# Nanobody edits at the surface of FliJ

The target is the bacterial flagellar protein FliJ: MSKLDELKKRERELLYQLEDNGKEKYRTKELIETFEGYDRASHRYQNDLWEAAYQSRYAGQLEETLLQRNQLKNQILENLSYRMDDLKKEKFRLEGDLDAVYYERRKELEREEEKRHGH

The starting nanobody, numbered sequentially along its chain: QVQLVESGGGLVQAGGSLRLSCAASGSTISGYAIGWYRQAPGKQRELVAVIDPDGDTMYADSVEGRSTISSDNAKNTVYLQLSSLKPEDTAVYYCNAREYVGGVPAEENRYWGQGTQVTVSS

Predicted starting complex, target first:
């Protein structure tokens, strides 16, 4: 396999990975938005529940349960945020690798032109 | 077609700050990822920061925490704010516009500016 053939294969692999990265970014954004929608609906239910029970003998236990639920919610959103950050970093790396392939392709084409016209 | 002109470079003392500008003409920047690259003498050109068409930003580790990339679509301009400058930041800084087609970057980088020199003295 020639150097140019190797570079073209690498380019195709990088473009495929960039396309896949974009699809994963879109999917992750949709998950965040969907989860935030569910969280807003759940928050209304939690407020209603607290208003109904805050004077009961179970108010302390309910408060602790609601706190634990909020902590879990925050963990889920944080994990989705980490996934988004990882996808952005991956895109940055892939685009850098692609730029390197384009640079090496230009150099190899110059060498081939010199062989055709050179001494 | 997009033409890019960098400005805002110069000589600055270590610890100082500069704001680089990448002014675009010929097309709006809204469909492009705008990246800032730099090349020090004897070194390879490296990516410094990028802002994509969605407004998401990414930074190289070497400048993370002391750089900010932003866009002003009304002025068709992208800015790179550099602070806490070090002598190692001395380089020619280039901006680059990379078109997205169908959510995928174009096959090659299409538009480069001429560069602006940043020199950081100790």
């Amino acid at each position: 396999m020639s150097k140019l053939d190797e570079l073209k294969k690498r380019e195709r692999e990088l473009l495929y990975q960039l396309e896949d990265n974009g699809k994963e970014k879109y999917r992750t954004k949709e998950l965040i938005e969907t989860f935030e929608g569910y969280d807003r609906a759940s928050h209304r239910y939690q407020n209603d529940l607290w208003e109904a029970a805050y004077q009961s003998r179970y108010a302390g236990q309910l408060e602790e349960t609601l706190l634990q639920r909020n902590q879990l919610k925050n963990q889920i959103l944080e994990n989705l945020s980490y996934r988004m950050d990882d996808l952005k970093k991956e895109k940055f790396r892939l685009e850098g690798d692609l730029d390197a392939v384009y640079y090496e392709r230009r150099k190899e084409l110059e060498r081939e032109e010199e062989k055709r016209h050179g001494h | 077609q997009v033409q890019l002109v960098e400005s805002g470079g110069g000589l600055v003392q270590a610890g100082g700050s500069l704001r680089l500008s990448c002014a675009a003409s010929g097309s709006t920047i809204s469909g492009y990822a705008i990246g800032w690259y730099r090349q020090a003498p004897g070194k390879q050109r490296e990516l410094v920061a990028v802002i994509d068409p969605d407004g998401d930003t990414m930074y190289a580790d070497s400048v993370e925490g002391r750089s900010t990339i932003s866009s002003d679509n009304a002025k068709n301009t992208v800015y790179l704010q550099l602070s806490s400058l070090k002598p190692e930041d001395t380089a020619v800084y280039y901006c680059n516009a990379r078109e997205y087609v169908g959510g995928v970057p174009a096959e090659e980088n299409r538009y480069w500016g001429q560069g602006t020199q940043v020199t950081v003295s100790s």

All structures and binding effects described here were computed, and none were measured.

## Glu107Asn

Glu107 in the binder's CDR3 touched target Tyr102, hydrogen-bonded to it through the backbone, and formed a salt bridge with target Arg105, while lying near the like-charged Glu11. Replacing it with asparagine left predicted binding essentially unchanged. Asn107 made no lasting contact, and binder Glu108 now approached target Glu11. The salt bridge appeared dispensable, perhaps because nearby repulsion had offset it.

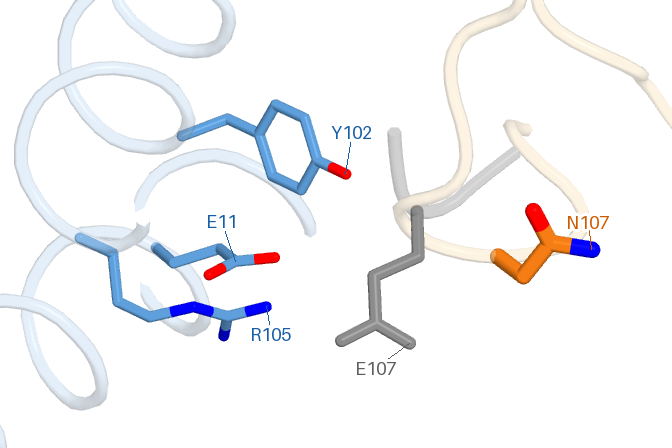
Glu107Asn beside target Glu11, Tyr102 and Arg105, with the old side chain gray, the new one orange and target residues blue. Only one of the repeated predictions is pictured each time, with dashes for its possible hydrogen bonds; some don't hold up in repeat predictions, and the text doesn't count them.

## Asn109Arg

Asn109, also in CDR3, had no regular partner on the target. The arginine variant ranked level with the parent. Arg109 found no partner either, while target Asp99 exchanged its polar contacts with binder Tyr37 and Arg98 for packing against Trp112.

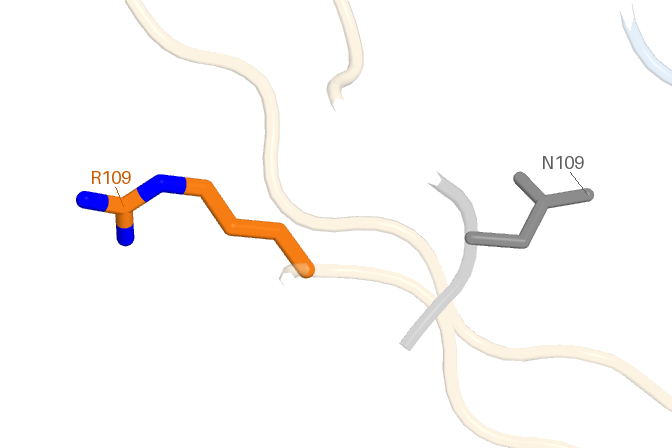
Asn109Arg, with the old binder laid onto the new pose and no target residue close enough to draw.

## Gly103Phe

Gly103 in CDR3 made no sustained contact with FliJ. Phenylalanine was predicted to improve binding, and this variant became the parent. The ring lay against target Gly22, Lys23 and Tyr26, and binder Val104 gained contact with target Leu18. Binder Arg45 replaced Tyr37 and Arg98 as the partner of target Asp99. A helical glycine leaves room for a neighbour's side chain, and covering that shallow spot probably explained the gain.

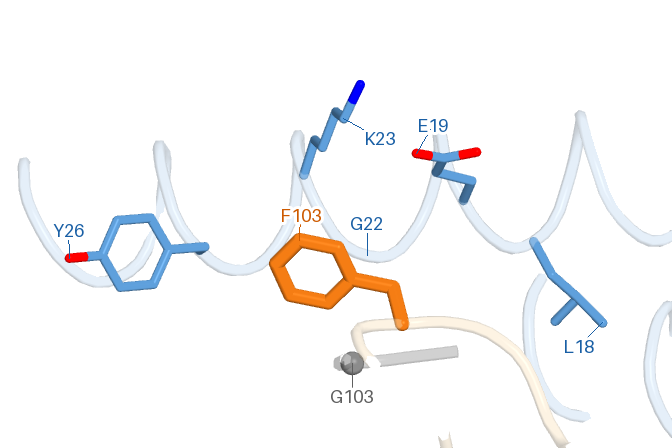
Gly103Phe with target Leu18, Glu19, Gly22, Lys23 and Tyr26.

## Thr28Ser

Thr28 in CDR1 lay outside the interface. Serine made no appreciable difference to predicted binding. It too stayed clear of FliJ, so the missing methyl group probably had no part in recognition.

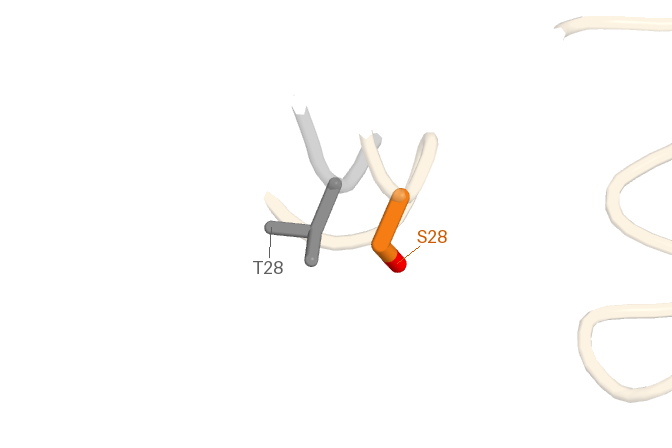
Thr28Ser, with no target residue near enough to be shown.

## Arg98Lys

In the parent, CDR3 residue Arg98 only grazed target Glu95. With lysine, predicted binding was about the same. Lys98 formed a salt bridge with target Asp99, and binder Tyr37 regained its hydrogen bond there, but Arg45 lost its bridge. Trading partners around one carboxylate apparently added little.

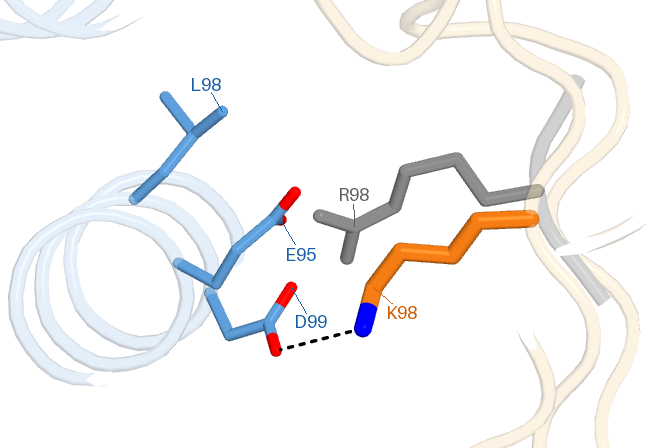
Arg98Lys near target Glu95, Leu98 and Asp99.

## Val104Gly

Val104 in CDR3 rested against target Leu15, Leu18 and Glu19. The glycine variant was predicted to bind more weakly. Only a faint contact with Leu18 remained, suggesting that this leucine-rich patch needed a nonpolar side chain to cover it.

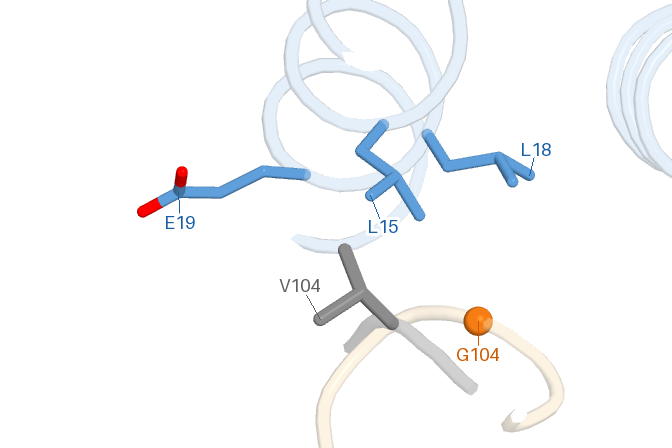
Val104Gly facing target Leu15, Leu18 and Glu19.

## Val50Thr

Val50 in CDR2 lay against target Phe92. Threonine brought a predicted gain and was carried forward. Similar to valine in shape, it kept the Phe92 contact. In the binder's framework, Gln39 gained a hydrogen bond to target Tyr103, and Leu47 reached target Glu95 and Gly96. The benefit may have come from a small adjustment of the pose, since the hydroxyl had no evident partner.

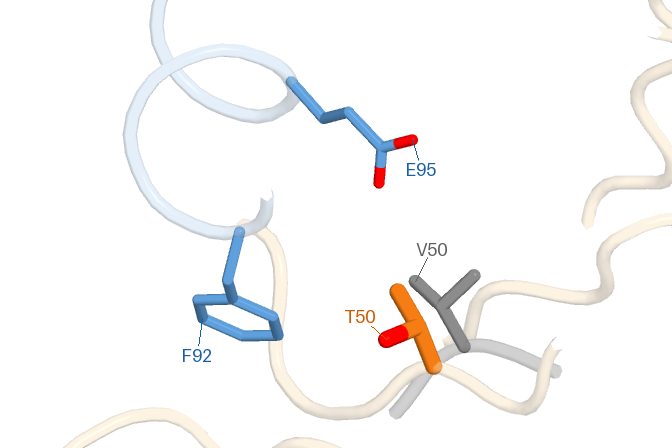
Val50Thr beside target Phe92 and Glu95.

## Thr50Lys

The parent's Thr50, in contact with target Phe92, was changed to lysine. Predicted binding was much weaker. Lys50 bridged to target Glu95 and binder Arg98 to target Asp99, but the packing against Phe92 disappeared. So did the contacts of binder Gln39, Arg45 and Leu47 with target Tyr103, Asp99 and Glu95, respectively. A long, charged side chain probably disrupted a close fit that new salt bridges could not replace.

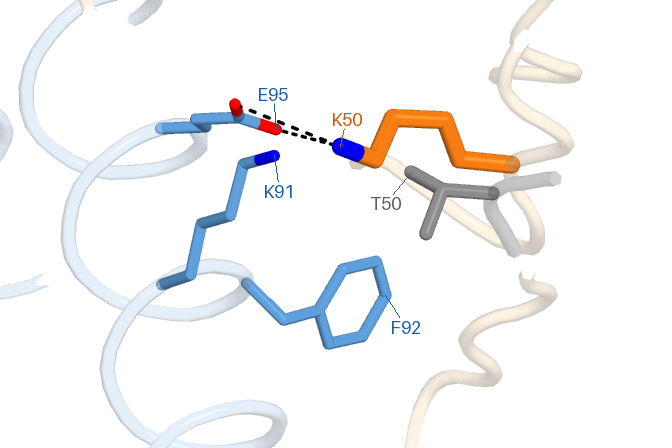
Thr50Lys with target Lys91, Phe92 and Glu95.

## Met58Gln, Arg98Lys and Arg110Ile

Met58 in CDR2 touched target Lys88, Lys89 and Phe92. In CDR3, Arg98 now bridged to target Glu95, while Arg110 bridged to target Asp99 and touched Tyr102. The triple variant ranked better and became the parent.

Gln58 retained Lys88 and Phe92, Lys98 only brushed Glu95, and Ile110 kept the Tyr102 contact. Binder Arg45 also settled against target Tyr103. Two salt bridges had gone, so packing may have mattered more than charge here. No single edit could be credited, although Arg98Lys alone had been neutral in an earlier parent.

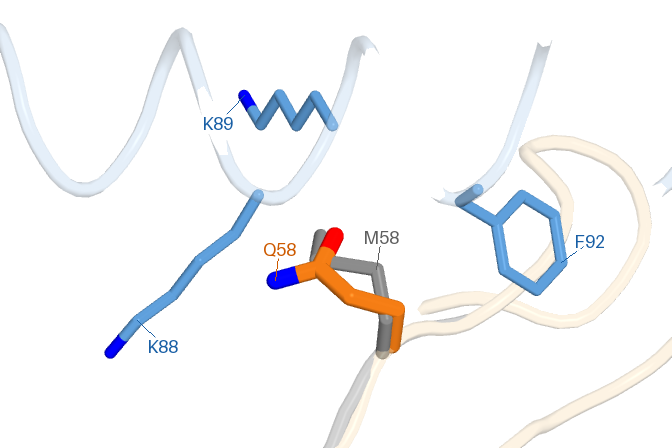
Met58Gln against target Lys88, Lys89 and Phe92.

## Asp54Ile, Asp56Arg and Glu107Leu

In CDR2, Asp54 had no stable contact in this parent, and Asp56 paired with target Lys88. Glu107 still lay among target Glu11, Tyr102 and Arg105. Together the edits caused a large predicted loss.

Ile54 and Arg56 found no partners, while Leu107 touched target Glu11, Leu98 and Tyr102 and made a backbone hydrogen bond to the last. Binder Gln39 lost its hydrogen bond, Arg45 its salt bridge, and Tyr100 its contact with target Lys91. Placing arginine near Lys88 may have been unfavorable, but that edit was not isolated.

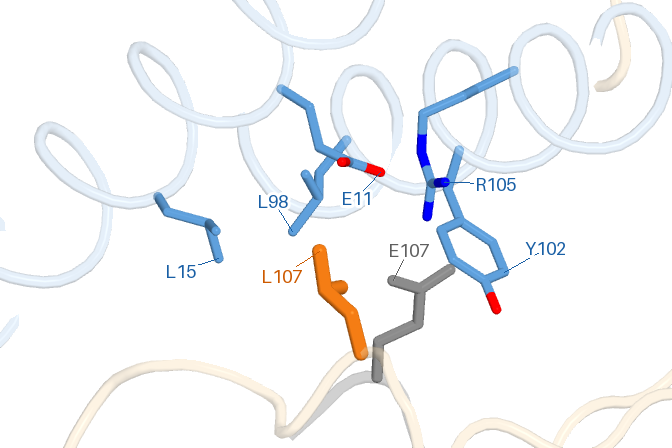
Glu107Leu among target Glu11, Leu15, Leu98, Tyr102 and Arg105.

## Val104Ile

Binder Val104, covering target Leu15, Leu18 and Glu19, was enlarged to isoleucine. Predicted binding held steady. Ile104 kept Leu15 and Glu19 but not Leu18, and binder Phe103 lost touch with Glu19. Valine apparently supplied enough bulk already.

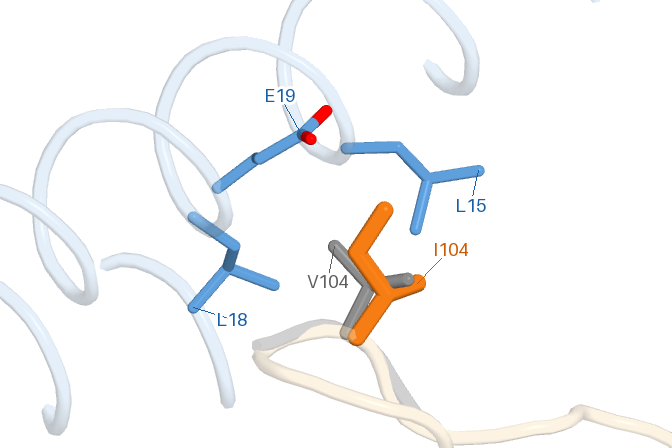
Val104Ile alongside target Leu15, Leu18 and Glu19.

## Asp52Pro, Asp54Leu and Val104Pro

Neither Asp52 nor Asp54 in CDR2 held the target consistently, whereas Val104 covered the patch around target Leu15 and Leu18. This combination was predicted to impair binding severely. The complex could not be modelled reliably, so contacts offered no explanation. Proline restricts the backbone and removes an amide hydrogen, and either proline might have distorted its loop.

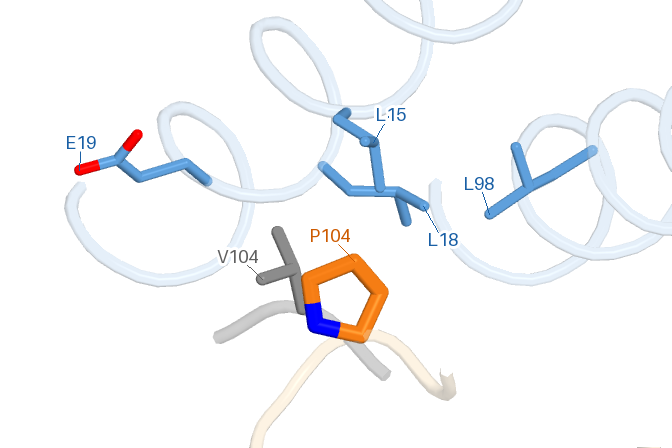
Val104Pro with target Leu15, Leu18, Glu19 and Leu98.

## Gln58Asp, Tyr59Ile and Glu107Trp

Binder Gln58 touched target Lys88 and Phe92, Tyr59 skimmed Phe92, and Glu107 met target Tyr102 and Arg105 near Glu11. The variant ranked far worse than the parent. Asp58 and Ile59 kept similar contacts, while Trp107 lay against target Leu98 and Tyr102 without the Arg105 bridge. Since that bridge had been dispensable with asparagine, the contacts did not explain so large a loss.

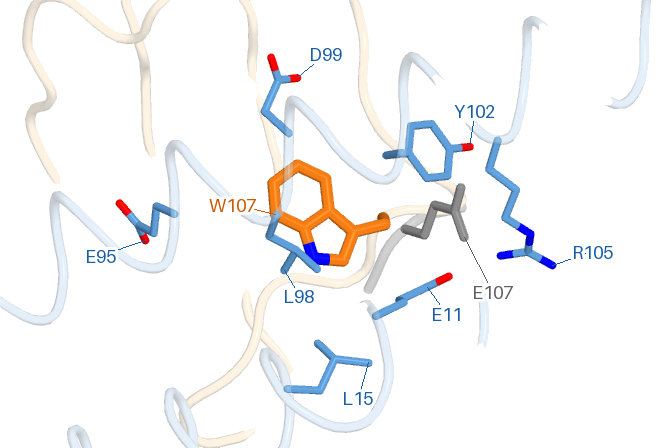
Glu107Trp amid target Glu11, Leu98, Tyr102 and Arg105.

## Asp54Gly

Binder Asp54 had paired with target Lys29 in the starting design but no longer did so. Removing its side chain had little predicted effect on binding. Gly54 also stayed out of contact, consistent with a position peripheral to the interface.

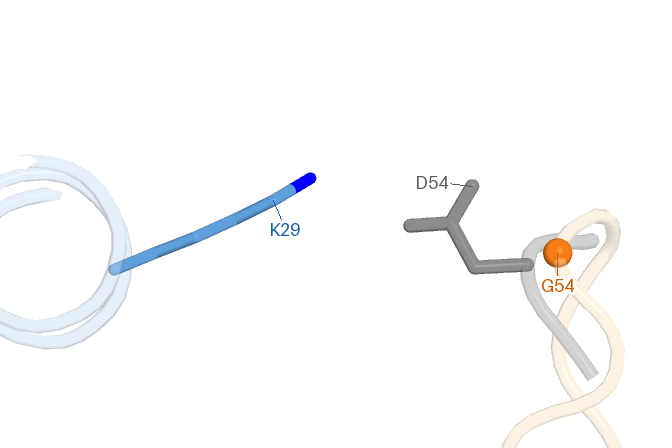
Asp54Gly near target Lys29.

## Ala33Ser, Thr50Val and Ala106Leu

Ala33 in CDR1 and Ala106 in CDR3 had no persistent contacts, while Thr50 adjoined target Phe92. The three edits gave neither a predicted gain nor a loss. Ser33 lightly touched target Glu95, Val50 kept Phe92, Leu106 remained free, and binder Asp52 bridged to target Lys91. Threonine's earlier advantage may have depended on context, or the other edits may have compensated for its removal.

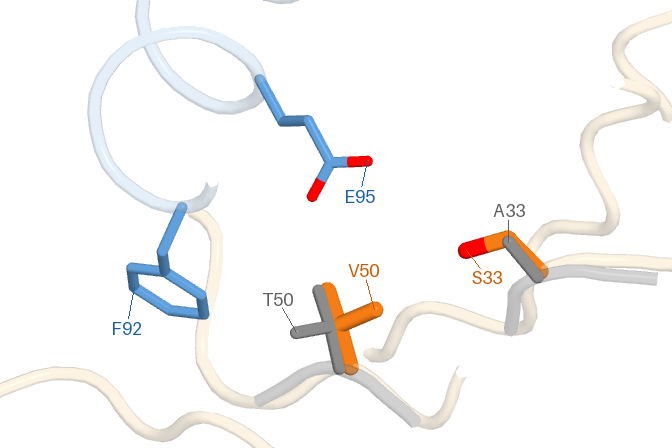
Thr50Val and Ala33Ser beside target Phe92 and Glu95.

## Asp54Arg, Asp56Ser and Tyr59Ser

Within CDR2, Asp54 was unengaged, Asp56 bridged to target Lys88, and Tyr59 grazed target Phe92. The variant ranked alongside the parent. Arg54 came near the like-charged target Lys29, and Ser56 and Ser59 made only glancing contact with Lys88 and Phe92, respectively. This edge seemed tolerant, even of losing the Lys88 bridge.

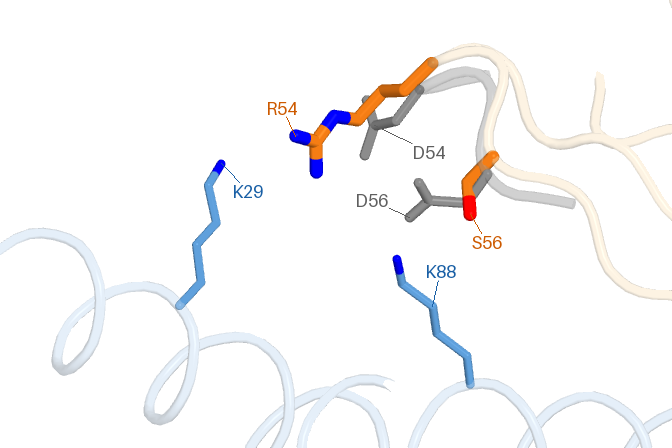
Asp56Ser and Asp54Arg near target Lys29 and Lys88.

## Phe103Tyr

The parent's Phe103 covered target Glu19, Gly22 and Lys23. Tyrosine was predicted to bind about as tightly. It touched the same three residues, suggesting that the ring did the work and the hydroxyl added little.

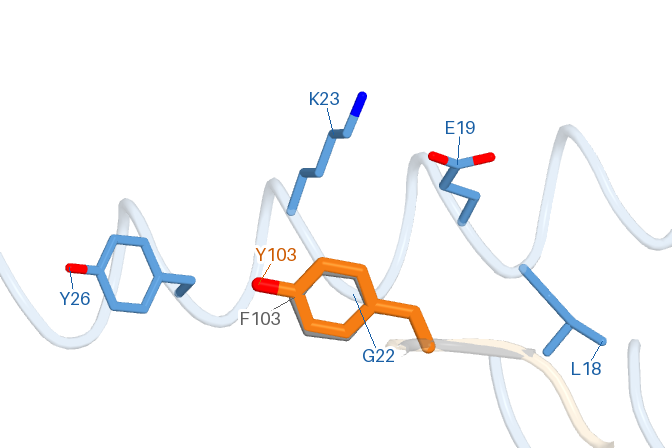
Phe103Tyr with target Leu18, Glu19, Gly22, Lys23 and Tyr26.

## What FliJ wants from a binder

The best design carried Val50Thr, Met58Gln, Arg98Lys, Gly103Phe and Arg110Ile. It ranked far better than the start and had a confidently modelled interface.

Its sequence: QVQLVESGGGLVQAGGSLRLSCAASGSTISGYAIGWYRQAPGKQRELVATIDPDGDTQYADSVEGRSTISSDNAKNTVYLQLSSLKPEDTAVYYCNAKEYVGFVPAEENIYWGQGTQVTVSS

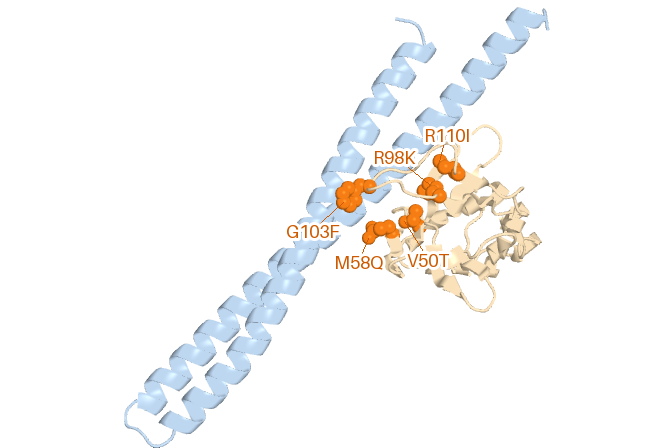
The final complex, with FliJ pale blue, the nanobody pale orange and side chains that differ from the start as orange spheres.

The predictions favor close packing against the target's helices. Binder position 103 suits an aromatic ring over target Gly22, and position 104 suits valine or isoleucine against the patch around Leu15. Position 50 suits a compact, branched side chain beside target Phe92, with threonine preferred in the only direct comparison. Binder Gln58 against Phe92 and Ile110 against target Tyr102 were favored as part of a group.

Several unedited binder residues also carried the modelled interface. Tyr100 met target Lys91 and Glu95, Leu47 and Ala60 flanked target Phe92, and Pro105 touched target Leu98. Tyr37, Gln39, Arg45 and Trp112 gathered around target Asp99 and Tyr103.

The predictions argue against lysine at binder position 50, glycine at 104, and adding salt bridges at the expense of packing. Prolines at 52 and 104, arginine at 56, aspartate at 58 and large hydrophobic residues at 107 call for caution, though each appeared only in combination with other edits.